Side-chain changes in a minibinder designed against a Cereibacter chemotaxis protein

The target was a chemotaxis protein from Cereibacter, with the sequence: MSGPQTTPLRVVLERLAVQLDRLAAMSGEIEEAVGHDIAAAGGRLGGGEILQSLDDLVQSLAGLTAYVGRLGQDMGMEPMVNIHDAVAAVRQRSLATALAGQECERVESGSADFF

The starting minibinder had the sequence: DEFERKKNKMLKILKKYLSKEQYEELKSMMERLGEIIEFIGKVLKEINPELYEELMKGLVSVFEPFSPN

Folding the sequences together gives this model.
Amino acid sequence: MSGPQTTPLRVVLERLAVQLDRLAAMSGEIEEAVGHDIAAAGGRLGGGEILQSLDDLVQSLAGLTAYVGRLGQDMGMEPMVNIHDAVAAVRQRSLATALAGQECERVESGSADFF
Amino acid sequence: DEFERKKNKMLKILKKYLSKEQYEELKSMMERLGEIIEFIGKVLKEINPELYEELMKGLVSVFEPFSPN
Repeated sequence: MSGPQTTPLRVVLERLAVQLDRLAAMSGEIEEAVGHDIAAAGGRLGGGEILQSLDDLVQSLAGLTAYVGRLGQDMGMEPMVNIHDAVAAVRQRSLATALAGQECERVESGSADFF
Repeated sequence: DEFERKKNKMLKILKKYLSKEQYEELKSMMERLGEIIEFIGKVLKEINPELYEELMKGLVSVFEPFSPN
């Protein structure tokens, strides 16, 4: 039970940037799929405006990711924050795990596995 | 709150143009973003309201392409 009472705000911002980056990647995949569908229809659907809006969404999430990441890198004196109640309120288990810092890092080879 | 209204507006606009699969993926993405926003509020709003407001400005601006003006 001796989990951390507080977490450096820099670390919280770094975790947030990771999650925002994953969302930016998801939105890019959606944009690519939509672009493929419009091309397959021969451009008949008039999808240029929707593709531009999706691209703006992707670019906005990417910009926000970079901004949050830079805030974390620029913090010299780390204020400490208590994230316990905030993490407990997160309903998606994978997000709660990631924000709590309990997400396993990806292993490049399969030999040094999880314990 | 303002994020939820803008989110729902964007989803309603995009639903007309997306396949069912594309729409559900976007909806899931936006639900996860909503939880991130709630988390930011619980962590930052009381202890660093200036940073909170800057982050919220950035998050809300994501919806600008879907707002009438």

All structures and binding effects described here are computed estimates that only experiments could confirm.

The first trial made the mutation Q22D in the binder's second helix. Computed binding stayed level with that of the parent, the best design so far, which was therefore kept. Q22 had formed a hydrogen bond with the target's D37, whereas the aspartate put a negative charge beside that acidic residue. Elsewhere, the binder's L18 gained contact with the target's V34. Either this offset an unfavorable exchange, or the hydrogen bond had contributed little.

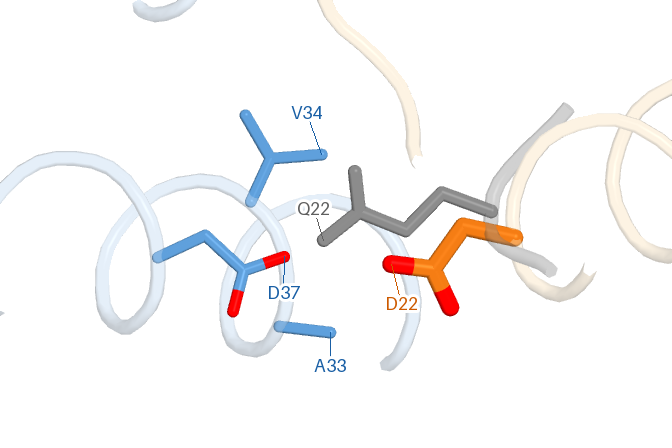
Q22D beside the target's A33, V34 and D37, with the old side chain in gray, the new one in orange and target residues in blue. Dashes in these pictures mark polar contacts in a single prediction; the discussion ignores those that don't recur across predictions.

E54D, in the third helix, also left computed binding essentially unchanged. The glutamate had only grazed the target's Y67, and the aspartate did the same, while the contact between binder L18 and target V34 appeared again. Shortening a side chain by one carbon while keeping its charge probably mattered little at so marginal a contact.

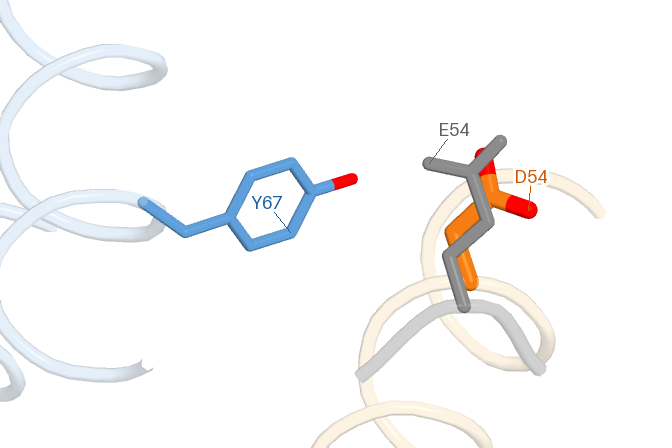
E54D with the target's Y67.

With E35Q in the second helix, computed binding held steady. E35 had rested against a target loop comprising V90, R91 and Q92, forming hydrogen bonds to the backbone of R91 and Q92 and a further one to Q92. Glutamine kept the backbone bonds and the packing with R91 and Q92, but lost the other contacts. An amide can form hydrogen bonds much as a carboxylate does, and the negative charge seemed dispensable.

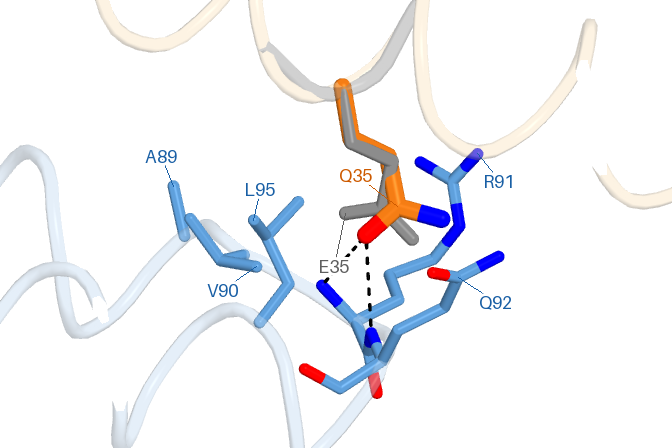
E35Q beside target residues A89, V90, R91, Q92 and L95.

The fourth trial, E31D, made no appreciable difference to computed binding. Both acidic side chains, one turn earlier on the same helix, only brushed the target's Q92, so there was apparently little for the shorter one to lose.

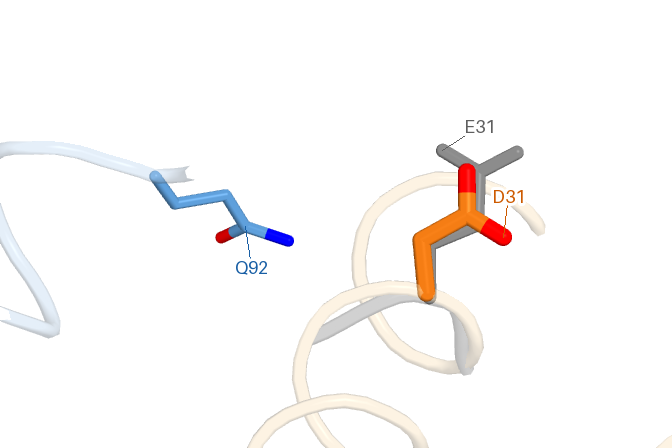
E31D with the target's Q92.

Computed binding was about the same after K42L. The second-helix lysine had lain against the target's A86 and A89, while leucine retained only A86, and the binder's E35 lost a hydrogen bond to target Q92. The long hydrocarbon stem of lysine can cover small nonpolar residues, and leucine plausibly did enough of the same work. Like the mutations before it, K42L was not carried forward.

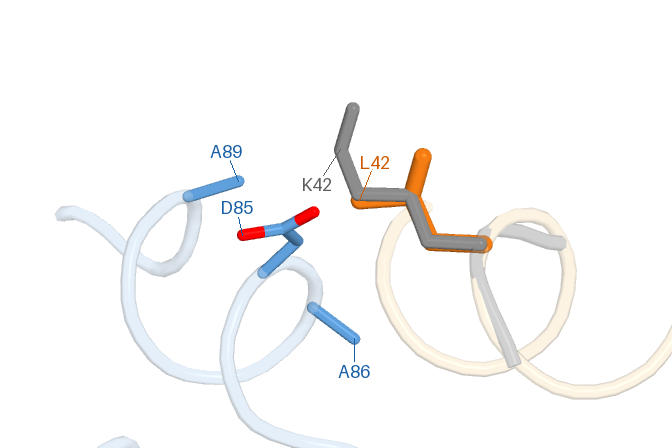
K42L near target residues D85, A86 and A89.

L59H sent computed binding sharply down and was discarded. In the parent, this third-helix leucine had been in hydrophobic contact with the target's L64. The variant could not be placed reliably on the target, so the contacts of the histidine were unknown. A likely explanation is that a polar, flat ring was a poor partner for leucine, since burying its nitrogens without hydrogen-bond partners is costly.

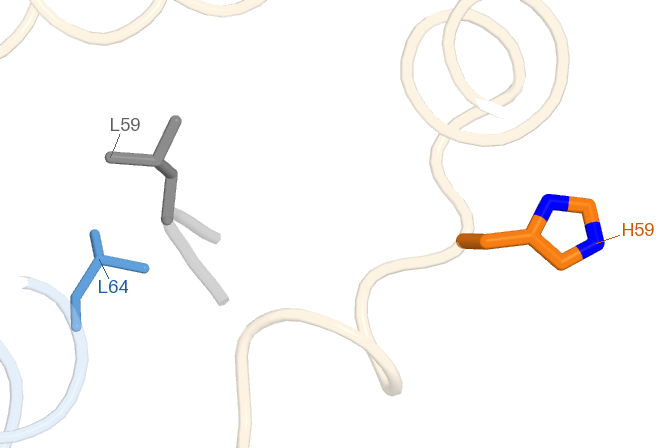
L59H, laid onto the parent's pose, with the target's L64.

The seventh trial introduced I36G, and computed binding went down by a large margin. I36 had projected from the second helix onto the target's L20 and L95, and without it no dependable binding arrangement emerged. Glycine removes the whole hydrophobic side chain and also makes a helix less stable. Either effect could have contributed, and this variant alone could not separate them.

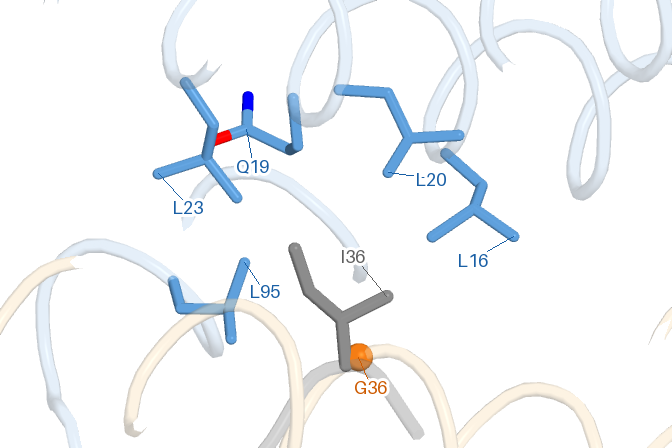
I36G with target residues L16, Q19, L20, L23 and L95.

R32L had no clear effect on computed binding. The second-helix arginine had formed hydrogen bonds with the target's Q19, Q92 and S94 and lain against L23, Q92 and L95, but it also sat near the positive charge of target R22. Leucine kept the packing while shedding both the hydrogen bonds and the like-charge pairing. These changes may have cancelled, or the nonpolar stem may have been the most useful part of the arginine.

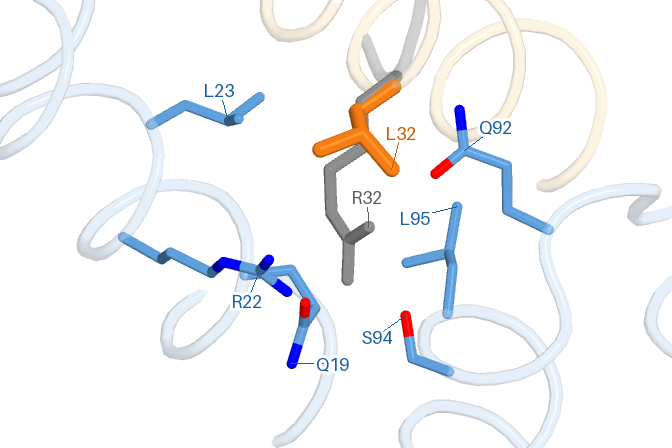
R32L among target residues Q19, R22, L23, Q92, S94 and L95.

Under I36A, computed binding went down plainly. Where isoleucine had met the target's L20 and L95, alanine made only glancing contact with L16 and L95. The binder's F39 also lost target L16 and its E35 lost a hydrogen bond to target Q92, although binder I40 gained target L13. Because alanine favors helices, this result pointed to the missing hydrophobic bulk as a cost in itself. The larger drop with glycine fitted that reading, and I36 was retained.

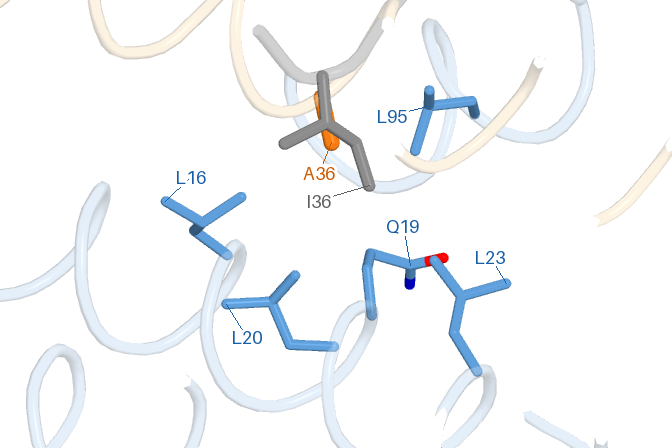
I36A with target residues L16, Q19, L20, L23 and L95.

The tenth trial tested L51Y in the third helix, and computed binding went down. Leucine had been just within reach of the target's L9, L71 and M75, whereas tyrosine pressed against L71 and M75. The binder's I47 gained contact with target L9, but its F66, near the end of the chain, lost target S53. The larger ring may have improved local contact at the price of shifting the rest of the helix, and the mutation was dropped.

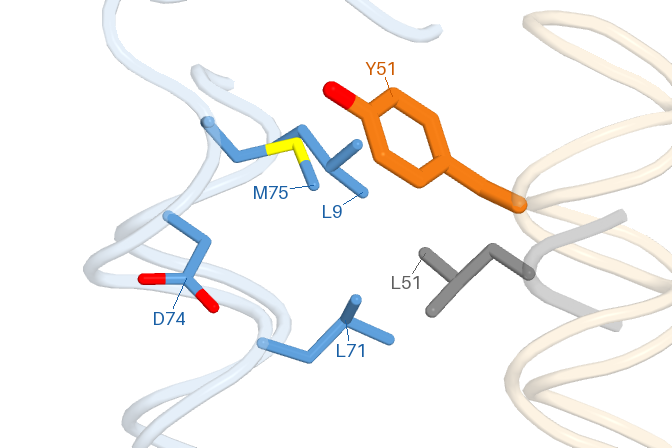
L51Y near target residues L9, L71, D74 and M75.

P65V, late in the third helix, likewise brought computed binding down. Proline had sat against the target's S53 and D56. Valine kept both and added L57, and the binder's Q22 gained a hydrogen bond to the backbone of target A33. These contacts did not explain the decline. Proline restricts the backbone in a way that valine cannot, so it may have helped to hold the end of the binder in shape.

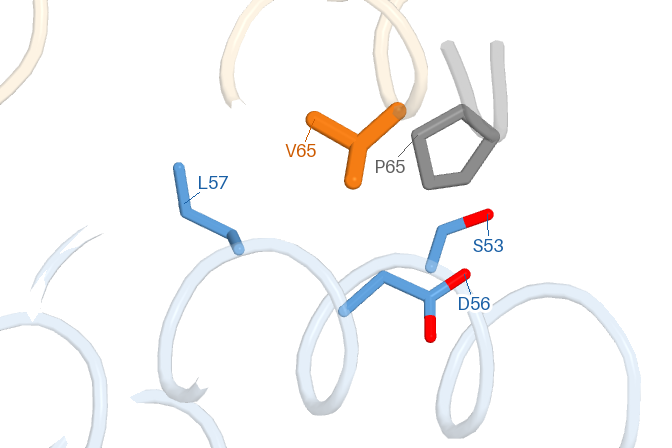
P65V beside target residues S53, D56 and L57.

In the twelfth trial, M56E, computed binding went up greatly, and the variant became the parent. Neither methionine nor glutamate at this third-helix position made consistent contact with the target. The changes lay elsewhere: the binder's E38 formed a salt bridge with target R91, and its E25 settled against target M26 while approaching the like charge of target E29. The hydrogen bond from binder Q22 to target D37 was lost. This mixed set did not readily account for so large a gain. Replacing a nonpolar side chain with a charged one away from the interface may have favored a better fold or seating of the binder.

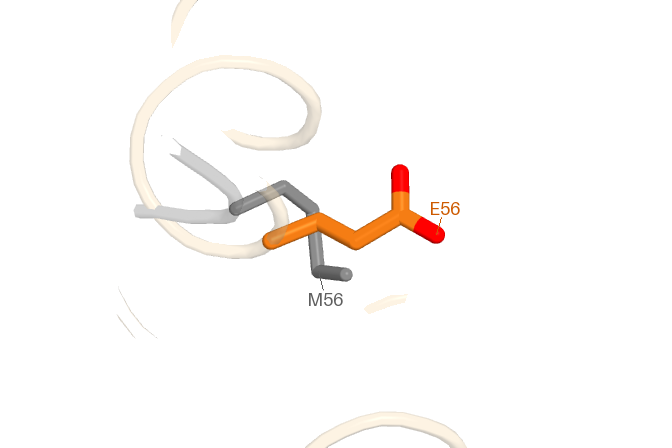
M56E, with no target residue close enough to be drawn.

I37R was then added to the M56E parent, and computed binding went up again, plainly though by less. This second-helix position also had no lasting contact with the target before or after the mutation. The neighboring binder residue I36 gained target Q19 and binder F66 gained target L57, while binder L14 drew away from target L54. The benefit was presumably indirect, perhaps because arginine suits a helix and a solvent-facing position better than the beta-branched, nonpolar isoleucine. The design carrying M56E+I37R became the parent.

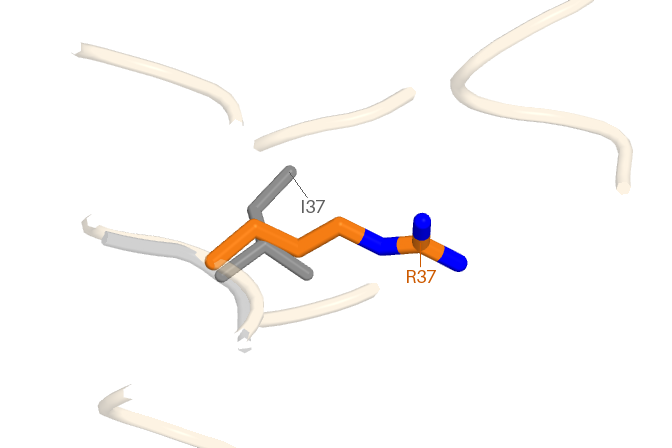
I37R, with no target residue near enough to be shown.

L55F drove computed binding far down, and the parent was kept. The third-helix leucine had rested on the target's Y67, but phenylalanine instead engaged L13, V68 and L71. The binder's L14 and L51 gained target L54 and L71, respectively, while its F66 lost target L57. These added hydrophobic contacts did not translate into a better prediction. The ring may have wedged into a different part of the surface and disturbed the way the third helix lay along the target.

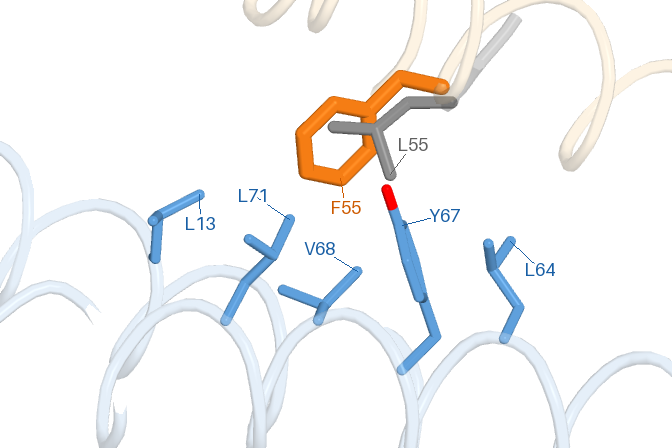
L55F among target residues L13, L64, Y67, V68 and L71.

The fifteenth trial, K42Y, left computed binding where it was. Tyrosine covered the target's A86 and A89, as lysine had done. Together with the earlier leucine result, this suggested a tolerant site where several kinds of side chain could supply a nonpolar surface. Lysine stayed in the parent.

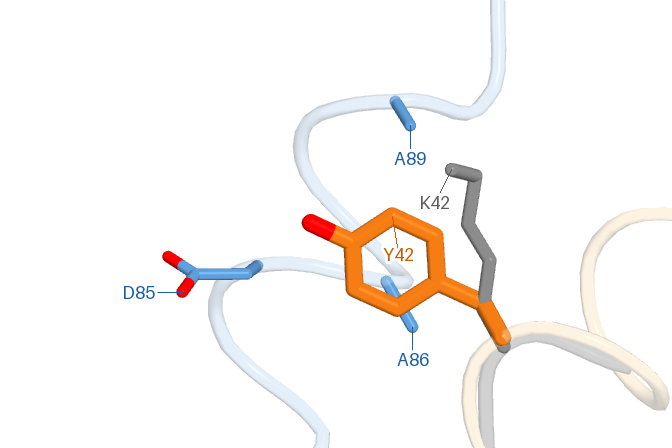
K42Y near target residues D85, A86 and A89.

L51Y was tried again, now on the M56E+I37R parent, and computed binding went down steeply. Leucine had lightly touched the target's Y67 and L71, and tyrosine once more lay against L71 and M75. Binder L14 gained target L54, but binder V43 lost target V81 and binder F66 lost target L57. In both backgrounds, therefore, the tyrosine coincided with a lost contact at the distant F66, as had L55F. This supported the inference that extra bulk at this end of the third helix unsettled the other end.

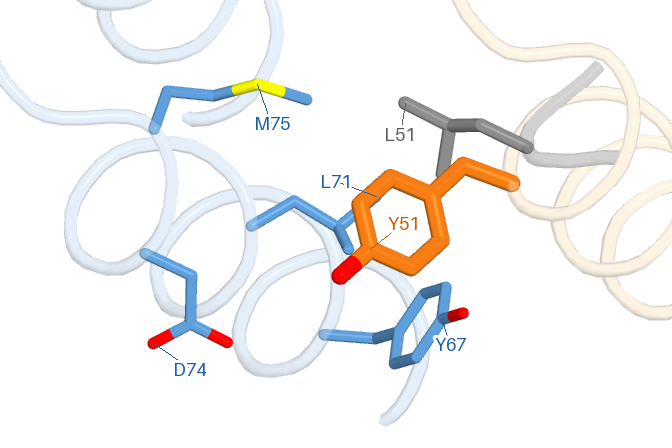
L51Y near target residues Y67, L71, D74 and M75.

Computed binding scarcely moved with L14I in the first helix. Leucine had made only slight contact with the target's I50 and L54, and isoleucine sat more firmly against L54. The two side chains match in size and hydrophobic character, and the change in branching seemed to offer no net advantage, so it was not adopted.

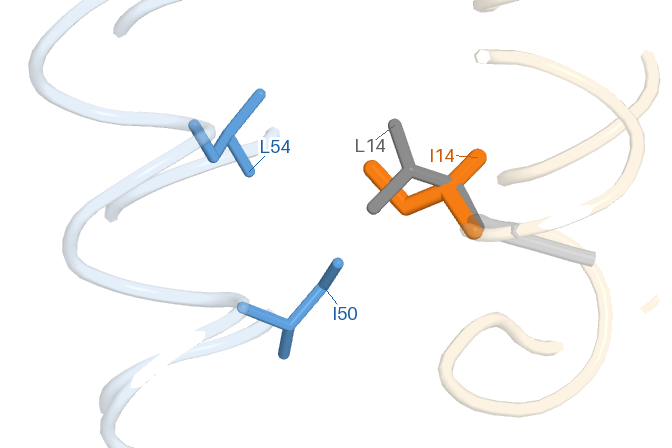
L14I beside target residues I50 and L54.

After E35M, computed binding remained comparable to the parent's. Glutamate had contacted the target's V90, R91 and Q92 and formed hydrogen bonds with the backbone of the latter two. Methionine gave up those bonds and V90, but kept R91 and Q92 and reached L95, while binder R32 came close to the like charge of target R22. Nonpolar contact may have compensated for the lost bonds. As glutamine had also been tolerated, a long side chain lying along this loop seemed sufficient, whether charged, polar or nonpolar.

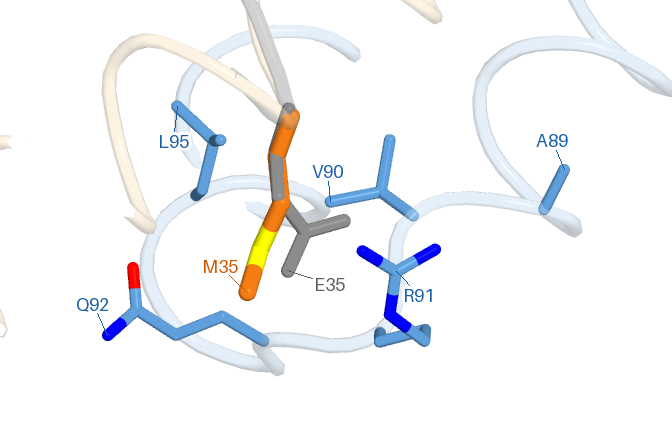
E35M beside target residues A89, V90, R91, Q92 and L95.

The nineteenth trial, E31L, produced no real change in computed binding and was not retained. Leucine, like glutamate, merely skimmed the target's Q92. With aspartate equally neutral, position 31 appeared too peripheral for its charge or length to matter much.

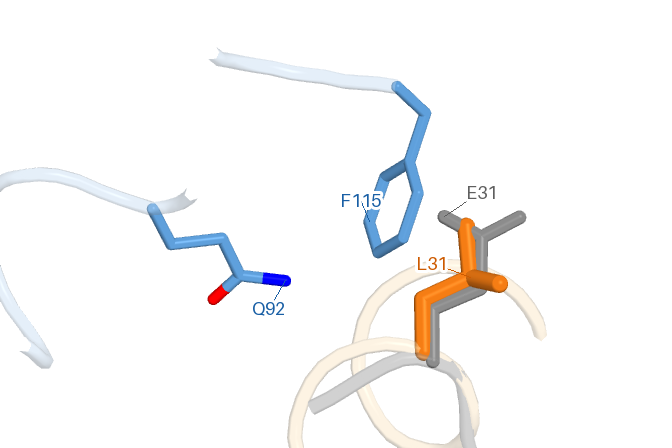
E31L with target residues Q92 and F115.

The best design overall carried M56E+I37R. Its computed binding was far above that of the starting design, and its interface was predicted with confidence. Its sequence was: DEFERKKNKMLKILKKYLSKEQYEELKSMMERLGEIREFIGKVLKEINPELYEELEKGLVSVFEPFSPN

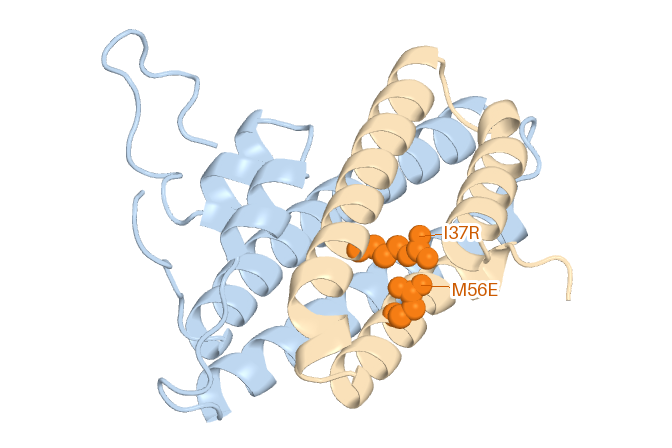
The whole final complex, with the target in pale blue, the binder in pale orange and the side chains that differ from the start as orange spheres.

Taken together, the predictions favored a binder that laid well-fitted hydrophobic side chains along the target's helices. On the binder's second helix, I36 met target Q19, L20 and L95 and appeared to need a substantial nonpolar side chain, since alanine and glycine both lowered computed binding. Binder F39 sat among target V12, L16, I83, A86, V87 and L99, with binder M29, L33, I40, V43, L44 and I47 extending the nonpolar face, although none of these was mutated. On the third helix, the predictions favored leucine at 59 against target L64, leucine at 55 against target Y67, leucine at the lightly engaged position 51, and proline at 65 against target S53 and D56. They argued against histidine at 59, valine at 65, and aromatic rings in place of L51 or L55, even where the replacement made new contacts.

Binder positions 14, 22, 31, 32, 35, 42 and 54 accepted the replacements tried, and the hydrogen bonds made from 22, 32 and 35 could each be given up with little predicted cost. Both gains in computed binding came from placing a charged residue where a hydrophobic one had no stable contact with the target. The predictions thus favored preserving the size and shape of the nonpolar contact face while keeping glutamate at 56 and arginine at 37, outside it.